The target is the ribonuclease inhibitor of Dyadobacter chenwenxiniae: MKIQLTIQGSSIRGISSFYDEINRVFMADEEWQIADSLDALDDLLYGGFGAARGATELEINWADVEFSRTALGYEETKRYYLGKLKPGSPFNKAFFLEKLKALNNGNGKTYFDLVMEIFSSHANITILTNQR

The starting nanobody, numbered sequentially along its chain, is: QVQLQESGGGLVQAGGSLRLSCAASERRIFRRTVGWFRQAPGREREFLAQITGFEQSAYYAESVKDRTTISRDNAKNTVYLEMNNLNADDTGIYFCAAMSAGRPLTTGTVKYWGQGTQVTVSS

Predicted complex (target, then binder):
Amino acid sequence: MKIQLTIQGSSIRGISSFYDEINRVFMADEEWQIADSLDALDDLLYGGFGAARGATELEINWADVEFSRTALGYEETKRYYLGKLKPGSPFNKAFFLEKLKALNNGNGKTYFDLVMEIFSSHANITILTNQR
Amino acid sequence: QVQLQESGGGLVQAGGSLRLSCAASERRIFRRTVGWFRQAPGREREFLAQITGFEQSAYYAESVKDRTTISRDNAKNTVYLEMNNLNADDTGIYFCAAMSAGRPLTTGTVKYWGQGTQVTVSS
């Protein structure tokens, strides 16, 4: 069954509000929310729960996508990597140091790019942007 | 169909270390959360460790966290488990597992199991 969803890109001002919007769109009928993580996003898109459940095709309209791209751009991505590198964090610091270095050299991907890669890696998902 | 393959098992002396590898046959399997379980004779499979794909967040069972390390090499599509200071209670079959989408705050559901590799700890 084809399922159609809309992400309100103008509501996304950073990573936290991105996951607020994802949870609003995908998890409205669930008693729980996904975590603010790329791994949780990837797991959601396999369609085992939430609004993606049972979808053979998933069409996502990303309204105002350029606003979201800016909000999840270089500065938000830098903050994301720095957060993973804080003392005492459970994350692989060598991995995130490499990512931060690539970002600073202009060779890294923004958080928006990482999100889009996750969506594009699911063959049954189509992202529609109504931007020029 | 074999989608995860363990290696590195065998006979180990008490007090020694093990280093297991789990190779995924496909990138779509590897990018999931990958973990390790073990099964001692007559017992149920016991969770040991897992590591997430994108953020490489490691999580360990309390009983082994002080001597266990899980790591991931994305270039080789391989996850490693190292465990030190082995004793006889560590004898069993060690399974690699790729966990599917589940609730992020709960234990995930395993979608793919490896065939298992025997580890035997001798005195």

Nothing here is measured in the lab: every structure and every outcome is a computed prediction.

## Candidate 1

The nanobody gets leucine in place of Phe54 in CDR2 and tyrosine in place of Arg103 in CDR3. Phe54 lies against target Leu38, Asp39, Asp42 and Ile118, and Arg103 against target Trp32. Relative to the starting baseline, the pair is likely neutral for binding and is not kept. Both new residues retain the old partners, suggesting that position 54 need not be aromatic.

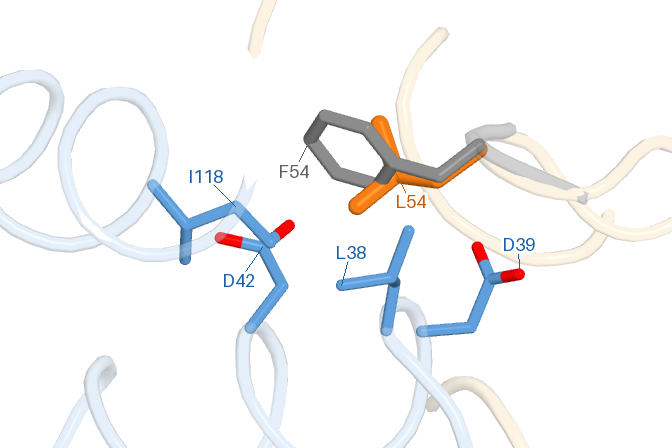
Leucine (orange) in place of Phe54 (gray), with target Leu38, Asp39, Asp42 and Ile118 (blue). Only one of the repeated predictions is pictured each time, with dashes for its possible hydrogen bonds; some don't hold up in repeat predictions, and the text doesn't count them.

## Candidate 2

Tyrosine goes in place of Gly53, whose backbone hydrogen-bonds to target Asp39, and arginine in place of Ser57, which touches target Phe91. After these replacements, predicted affinity is much higher, and this becomes the baseline. Tyr53 keeps the backbone bond, while Arg57 spans target Pro90 and Phe91. Fuller coverage of that loop may help, as may a stiffer backbone without glycine.

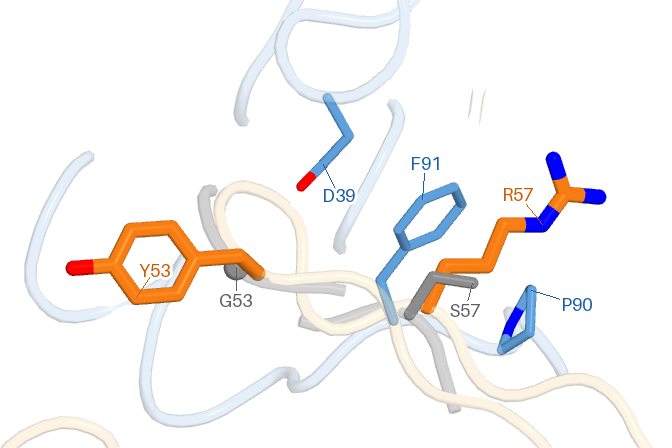
Tyrosine in place of Gly53 and arginine in place of Ser57, with target Asp39, Pro90 and Phe91.

## Candidate 3

Next is tryptophan in place of Phe54, on the target's Leu38 and Ile118 patch, with asparagine in place of Arg103, beside target Trp32. The modelled interaction keeps about the strength of the baseline, which stands. Trp54 additionally reaches target Glu117 and hydrogen-bonds to Asp42, while Asn103 has no stable partner. Gain and loss may cancel, or both may matter little.

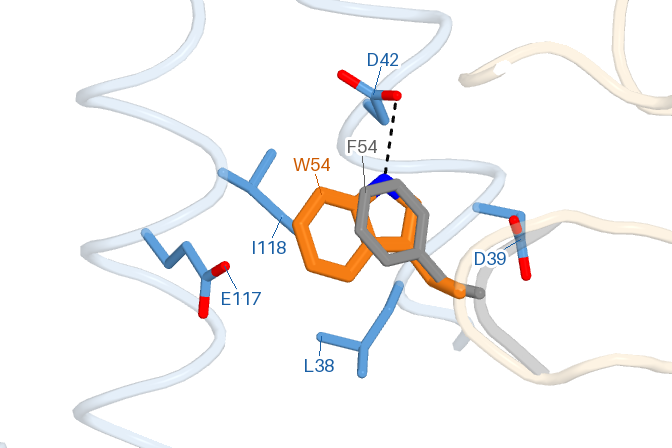
Tryptophan in place of Phe54, with target Leu38, Asp42, Glu117 and Ile118.

## Candidate 4

This candidate has isoleucine in place of Glu55 and histidine in place of Arg103, the neighbor of target Trp32. Glu55 touches target Ser37 and Phe91, hydrogen-bonds to Tyr80 and forms a salt bridge with Lys84, though it sits near the like-charged Asp39. The pair is likely very detrimental to binding relative to the baseline, and is dropped. His103 still meets Trp32, but Ile55 loses both polar side-chain links, and binder Ala58 loses its backbone bond to target Pro90. The missing carboxylate is the probable cause.

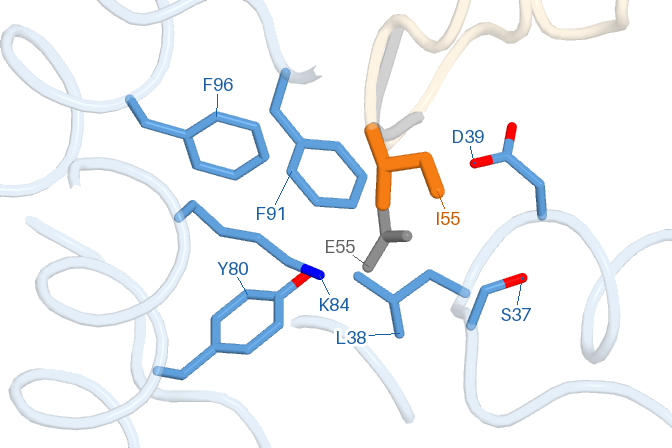
Isoleucine in place of Glu55, with target Asp39, Tyr80, Lys84 and Phe91.

## Candidate 5

Here tryptophan is in place of Glu55, the partner of target Tyr80 and Lys84, and isoleucine in place of Gln56, which hydrogen-bonds to target Asn92. Afterward, computed affinity is much lower, so the baseline stays. The binder cannot be placed reliably, leaving no new contacts to interpret, although neither new side chain could reproduce all the old polar bonds.

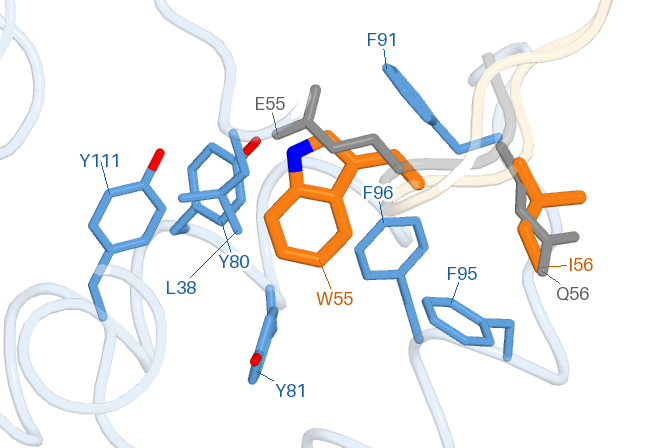
Tryptophan in place of Glu55 and isoleucine in place of Gln56, with target Tyr80, Phe91 and Phe95.

## Candidate 6

The sole replacement is tryptophan in place of Ala58, which shares a backbone hydrogen bond with target Pro90. The predicted interaction gains strength over the baseline, and Trp58 is carried forward. It preserves the bond and rests against target Pro90, Phe91 and Asn92, probably burying loop surface that a methyl group cannot reach.

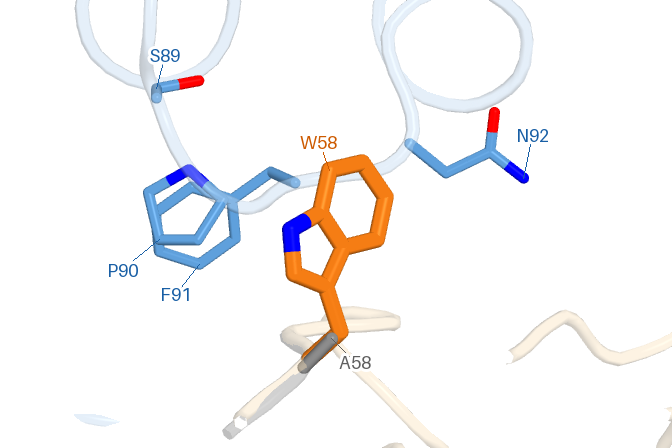
Tryptophan in place of Ala58, with target Pro90, Phe91 and Asn92.

## Candidate 7

Methionine in place of Glu55 comes with asparagine in place of Arg103. In this baseline, Glu55 hydrogen-bonds to target Tyr80, and Arg103 touches target Trp32 and Phe49. The combination is expected to be strongly detrimental to binding and is set aside. Met55 fits against target Ser37, Tyr80, Lys84 and Phe91 but lacks the Tyr80 bond, and Asn103 makes no lasting contact. Since Asn103 is tolerated in candidate 3, suspicion falls on position 55.

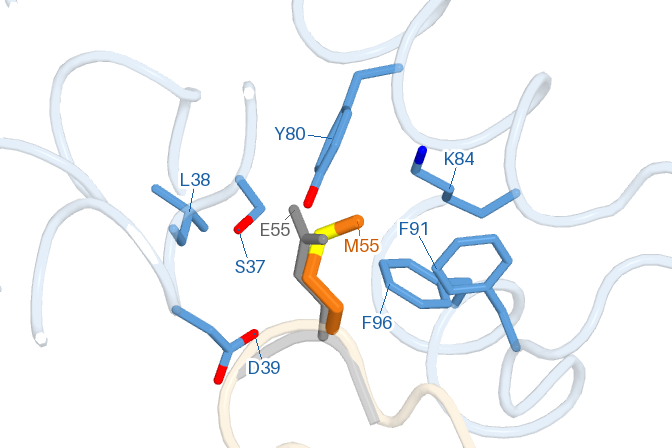
Methionine in place of Glu55, with target Ser37, Tyr80, Lys84 and Phe91.

## Candidate 8

Lysine goes in place of Phe54, which contacts target Leu38, Asp39, Asp42 and Ile118, and isoleucine in place of Gln56, which engages target Asn92 and Phe95. With both changes, predicted affinity is far lower, and neither is kept. No trustworthy binding geometry emerges. Burying a charge against hydrophobic residues could be costly despite the nearby aspartates, but so could losing the glutamine amide.

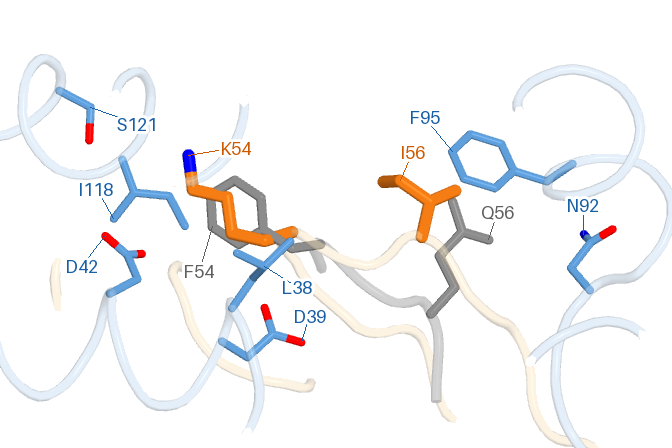
Lysine in place of Phe54 and isoleucine in place of Gln56, with target Leu38, Asn92 and Ile118.

## Candidate 9

CDR3 takes valine in place of Ala101, which touches target Asp39, and arginine in place of Gly102, which has no regular partner. The modelled interaction gains strength over the baseline, and both are adopted. Val101 adds contact with target Ala40 and a backbone bond to Asp43, while binder Ser100 loses its own bond to that aspartate. Arg102 takes over target Trp32 from Arg103. The loop seems to settle into a better fit, though neither replacement can be credited alone.

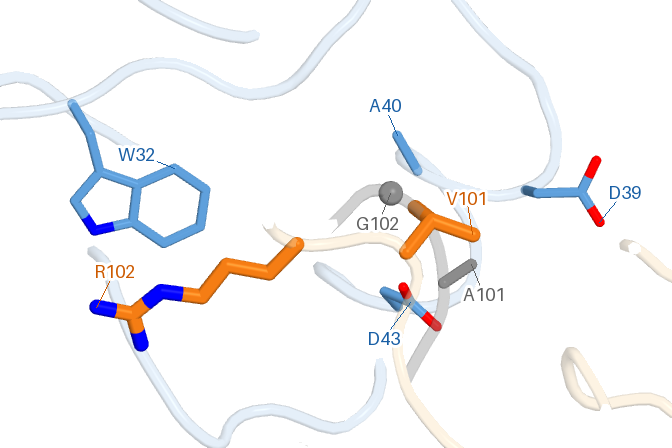
Valine in place of Ala101 and arginine in place of Gly102, with target Trp32, Ala40 and Asp43.

## Candidate 10

Alanine goes in place of Lys111, a CDR3 residue without persistent target contact. Relative to the baseline, this is likely detrimental to binding, so lysine stays. Ala111 has no partner either, and the contacts do not explain the loss.

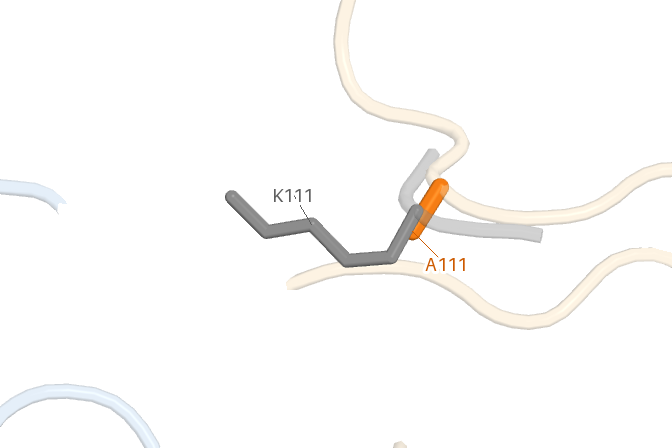
Alanine in place of Lys111, with no target residue near enough to show.

## Candidate 11

CDR1 receives leucine in place of Arg32, which leans on target Tyr46. After this replacement, computed affinity is lower, and the baseline holds. Leu32 does not keep that contact, and the hydrogen bond to target Asp43 shifts from binder Val101 back to Ser100. Arg32 plausibly matters here because it covers the tyrosine ring.

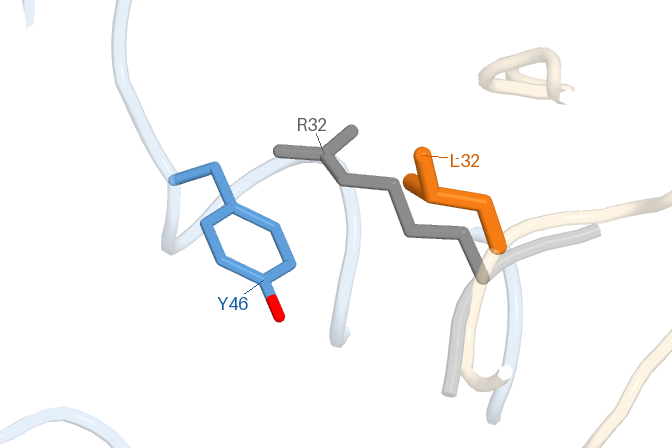
Leucine in place of binder Arg32, with target Tyr46.

## Candidate 12

This candidate puts glycine in place of Met99, which makes no consistent contact with the target. The predicted interaction is stronger than the baseline's, and the replacement is retained. Gly99 has no partner itself, but binder Arg28 takes over target Tyr46 from Arg32, and Glu55 regains its salt bridge with target Lys84. Val101 now rests on target Asp43, giving up its bond there and its Ala40 contact. The benefit looks indirect, perhaps from letting the loops rearrange.

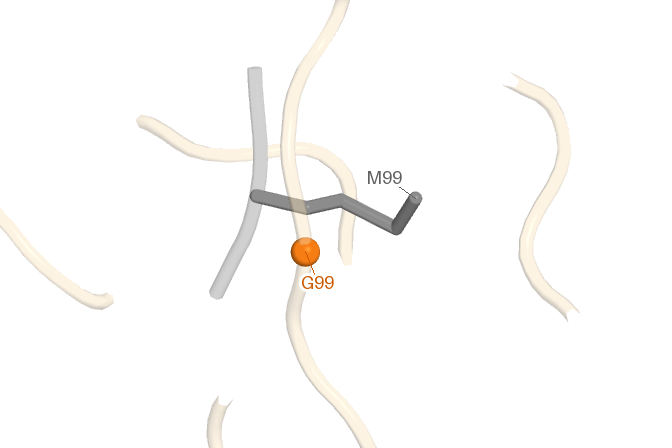
Glycine in place of Met99, with no target residue near enough to show.

## Candidate 13

Leucine goes in place of both Arg32, now disengaged from the target, and Trp58, which lies on target Pro90 and Phe91. The pair is likely beneficial for binding relative to the baseline, and becomes the new one. Leu58 keeps the backbone bond to Pro90 and touches target Phe91 and Asn92, while Glu55 gains a bond to the backbone of target Leu38. Leu32 has no partner, and may be acceptable now because Arg28 covers target Tyr46. The two effects cannot be separated.

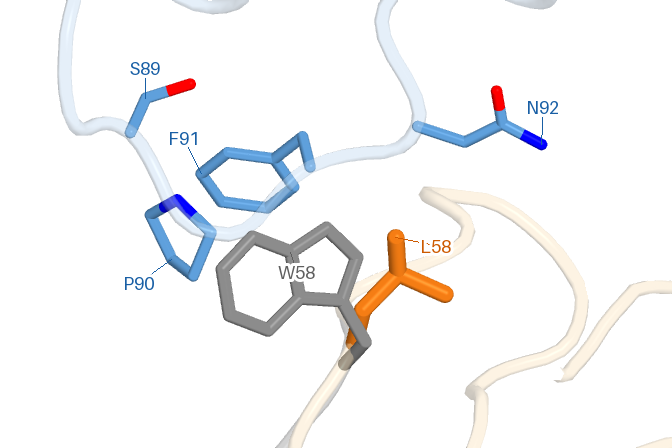
Leucine in place of Trp58, with target Pro90, Phe91 and Asn92.

## Candidate 14

Asparagine goes in place of both Glu55, bonded to target Leu38, Tyr80 and Lys84, and Arg102, which touches target Trp32 and now pairs with Asp43. Afterward, predicted affinity is lower, and the baseline remains. Asn55 still hydrogen-bonds to Tyr80 and Asn102 to Asp43, but both salt bridges disappear. Neutral amides appear to be only partial substitutes for these charges.

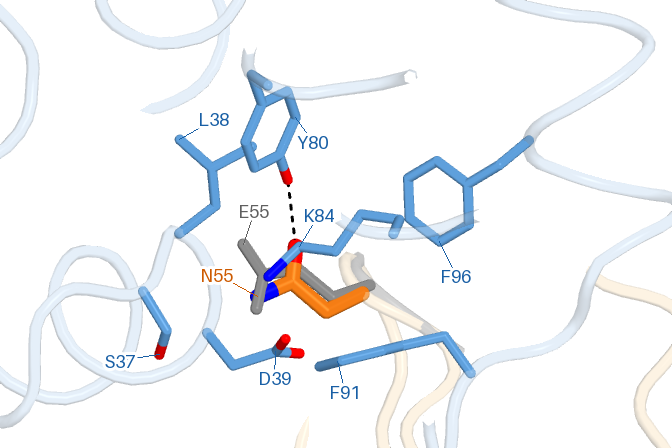
Asparagine in place of Glu55, with target Leu38, Tyr80 and Lys84.

## Candidate 15

Phenylalanine in place of Glu55 is the only change, at the residue linking target Leu38, Tyr80 and Lys84. The modelled interaction loses much strength against the baseline, so glutamate stays. Phe55 nestles among target Tyr80, Phe91 and Phe96 but makes none of the carboxylate's bonds, and binder Arg27 loses its bond to target Ser121. Aromatic as this pocket is, packing apparently cannot make up for its unsatisfied polar groups.

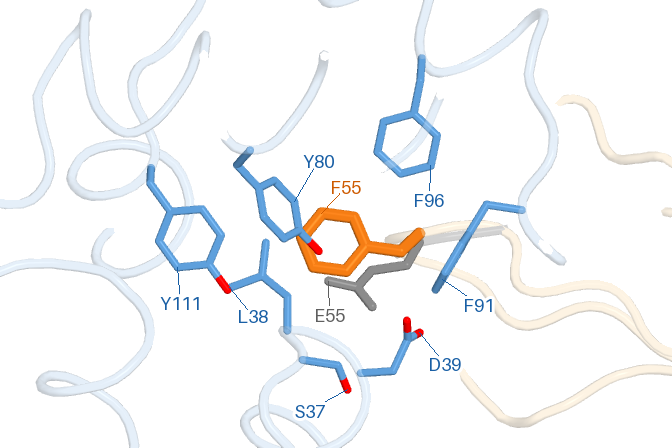
Phenylalanine in place of Glu55, with target Tyr80, Phe91 and Phe96.

## Candidate 16

Histidine goes in place of Tyr53, whose backbone bonds to target Asp39, and phenylalanine in place of Gln56, which contacts target Asn92 and Phe95. Relative to the baseline, the pair is likely detrimental to binding and is not adopted. The backbone bonds survive, but the side-chain bond to Asn92 goes, and binder Leu58 leaves target Phe91. The lost amide may be responsible, though His53 could contribute.

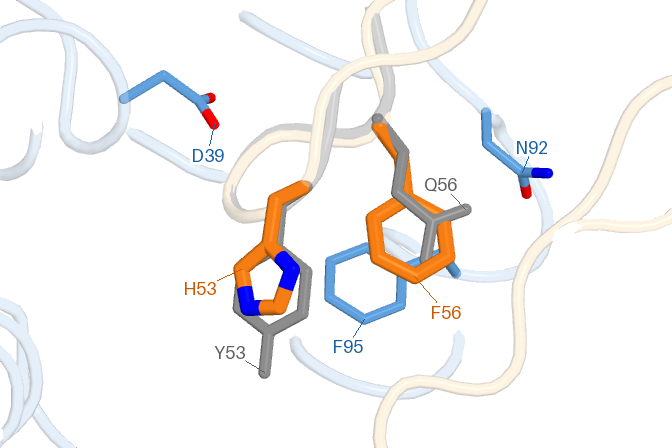
Histidine in place of Tyr53 and phenylalanine in place of Gln56, with target Asp39, Asn92 and Phe95.

## What the target wants

The best design is candidate 13, predicted to bind far better than the start: QVQLQESGGGLVQAGGSLRLSCAASERRIFRLTVGWFRQAPGREREFLAQITYFEQRLYYAESVKDRTTISRDNAKNTVYLEMNNLNADDTGIYFCAAGSVRRPLTTGTVKYWGQGTQVTVSS

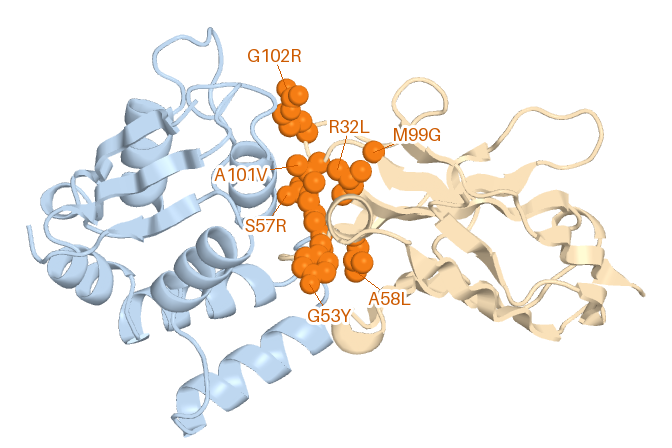
The final complex, with the target pale blue, the binder pale orange and the changed side chains as orange spheres.

The predictions favor an interface centered on CDR2, with the backbone of positions 53 to 55 bonded to target Asp39. The clearest preference is glutamate at 55, facing target Tyr80 and Lys84. Position 54 suits a hydrophobic side chain, with latitude in size, and 56 appears to suit an amide for target Asn92. Tyr53 and Arg57 are favored together, and position 58 does well with more bulk than alanine against the target loop from Pro90 to Asn92.

Around this core, the models favor Val101 with Arg102 by target Asp39, Asp43 and Trp32, plus Gly99 and Lys111 despite their lack of direct contacts. In CDR1, Arg31 pairs with target Asp42, and an arginine on target Tyr46 seems worth keeping. The predictions argue against hydrophobic residues at 55 above all and, on weaker evidence from paired replacements, against lysine at 54, hydrophobic residues at 56 and neutralizing the charges at 55 and 102.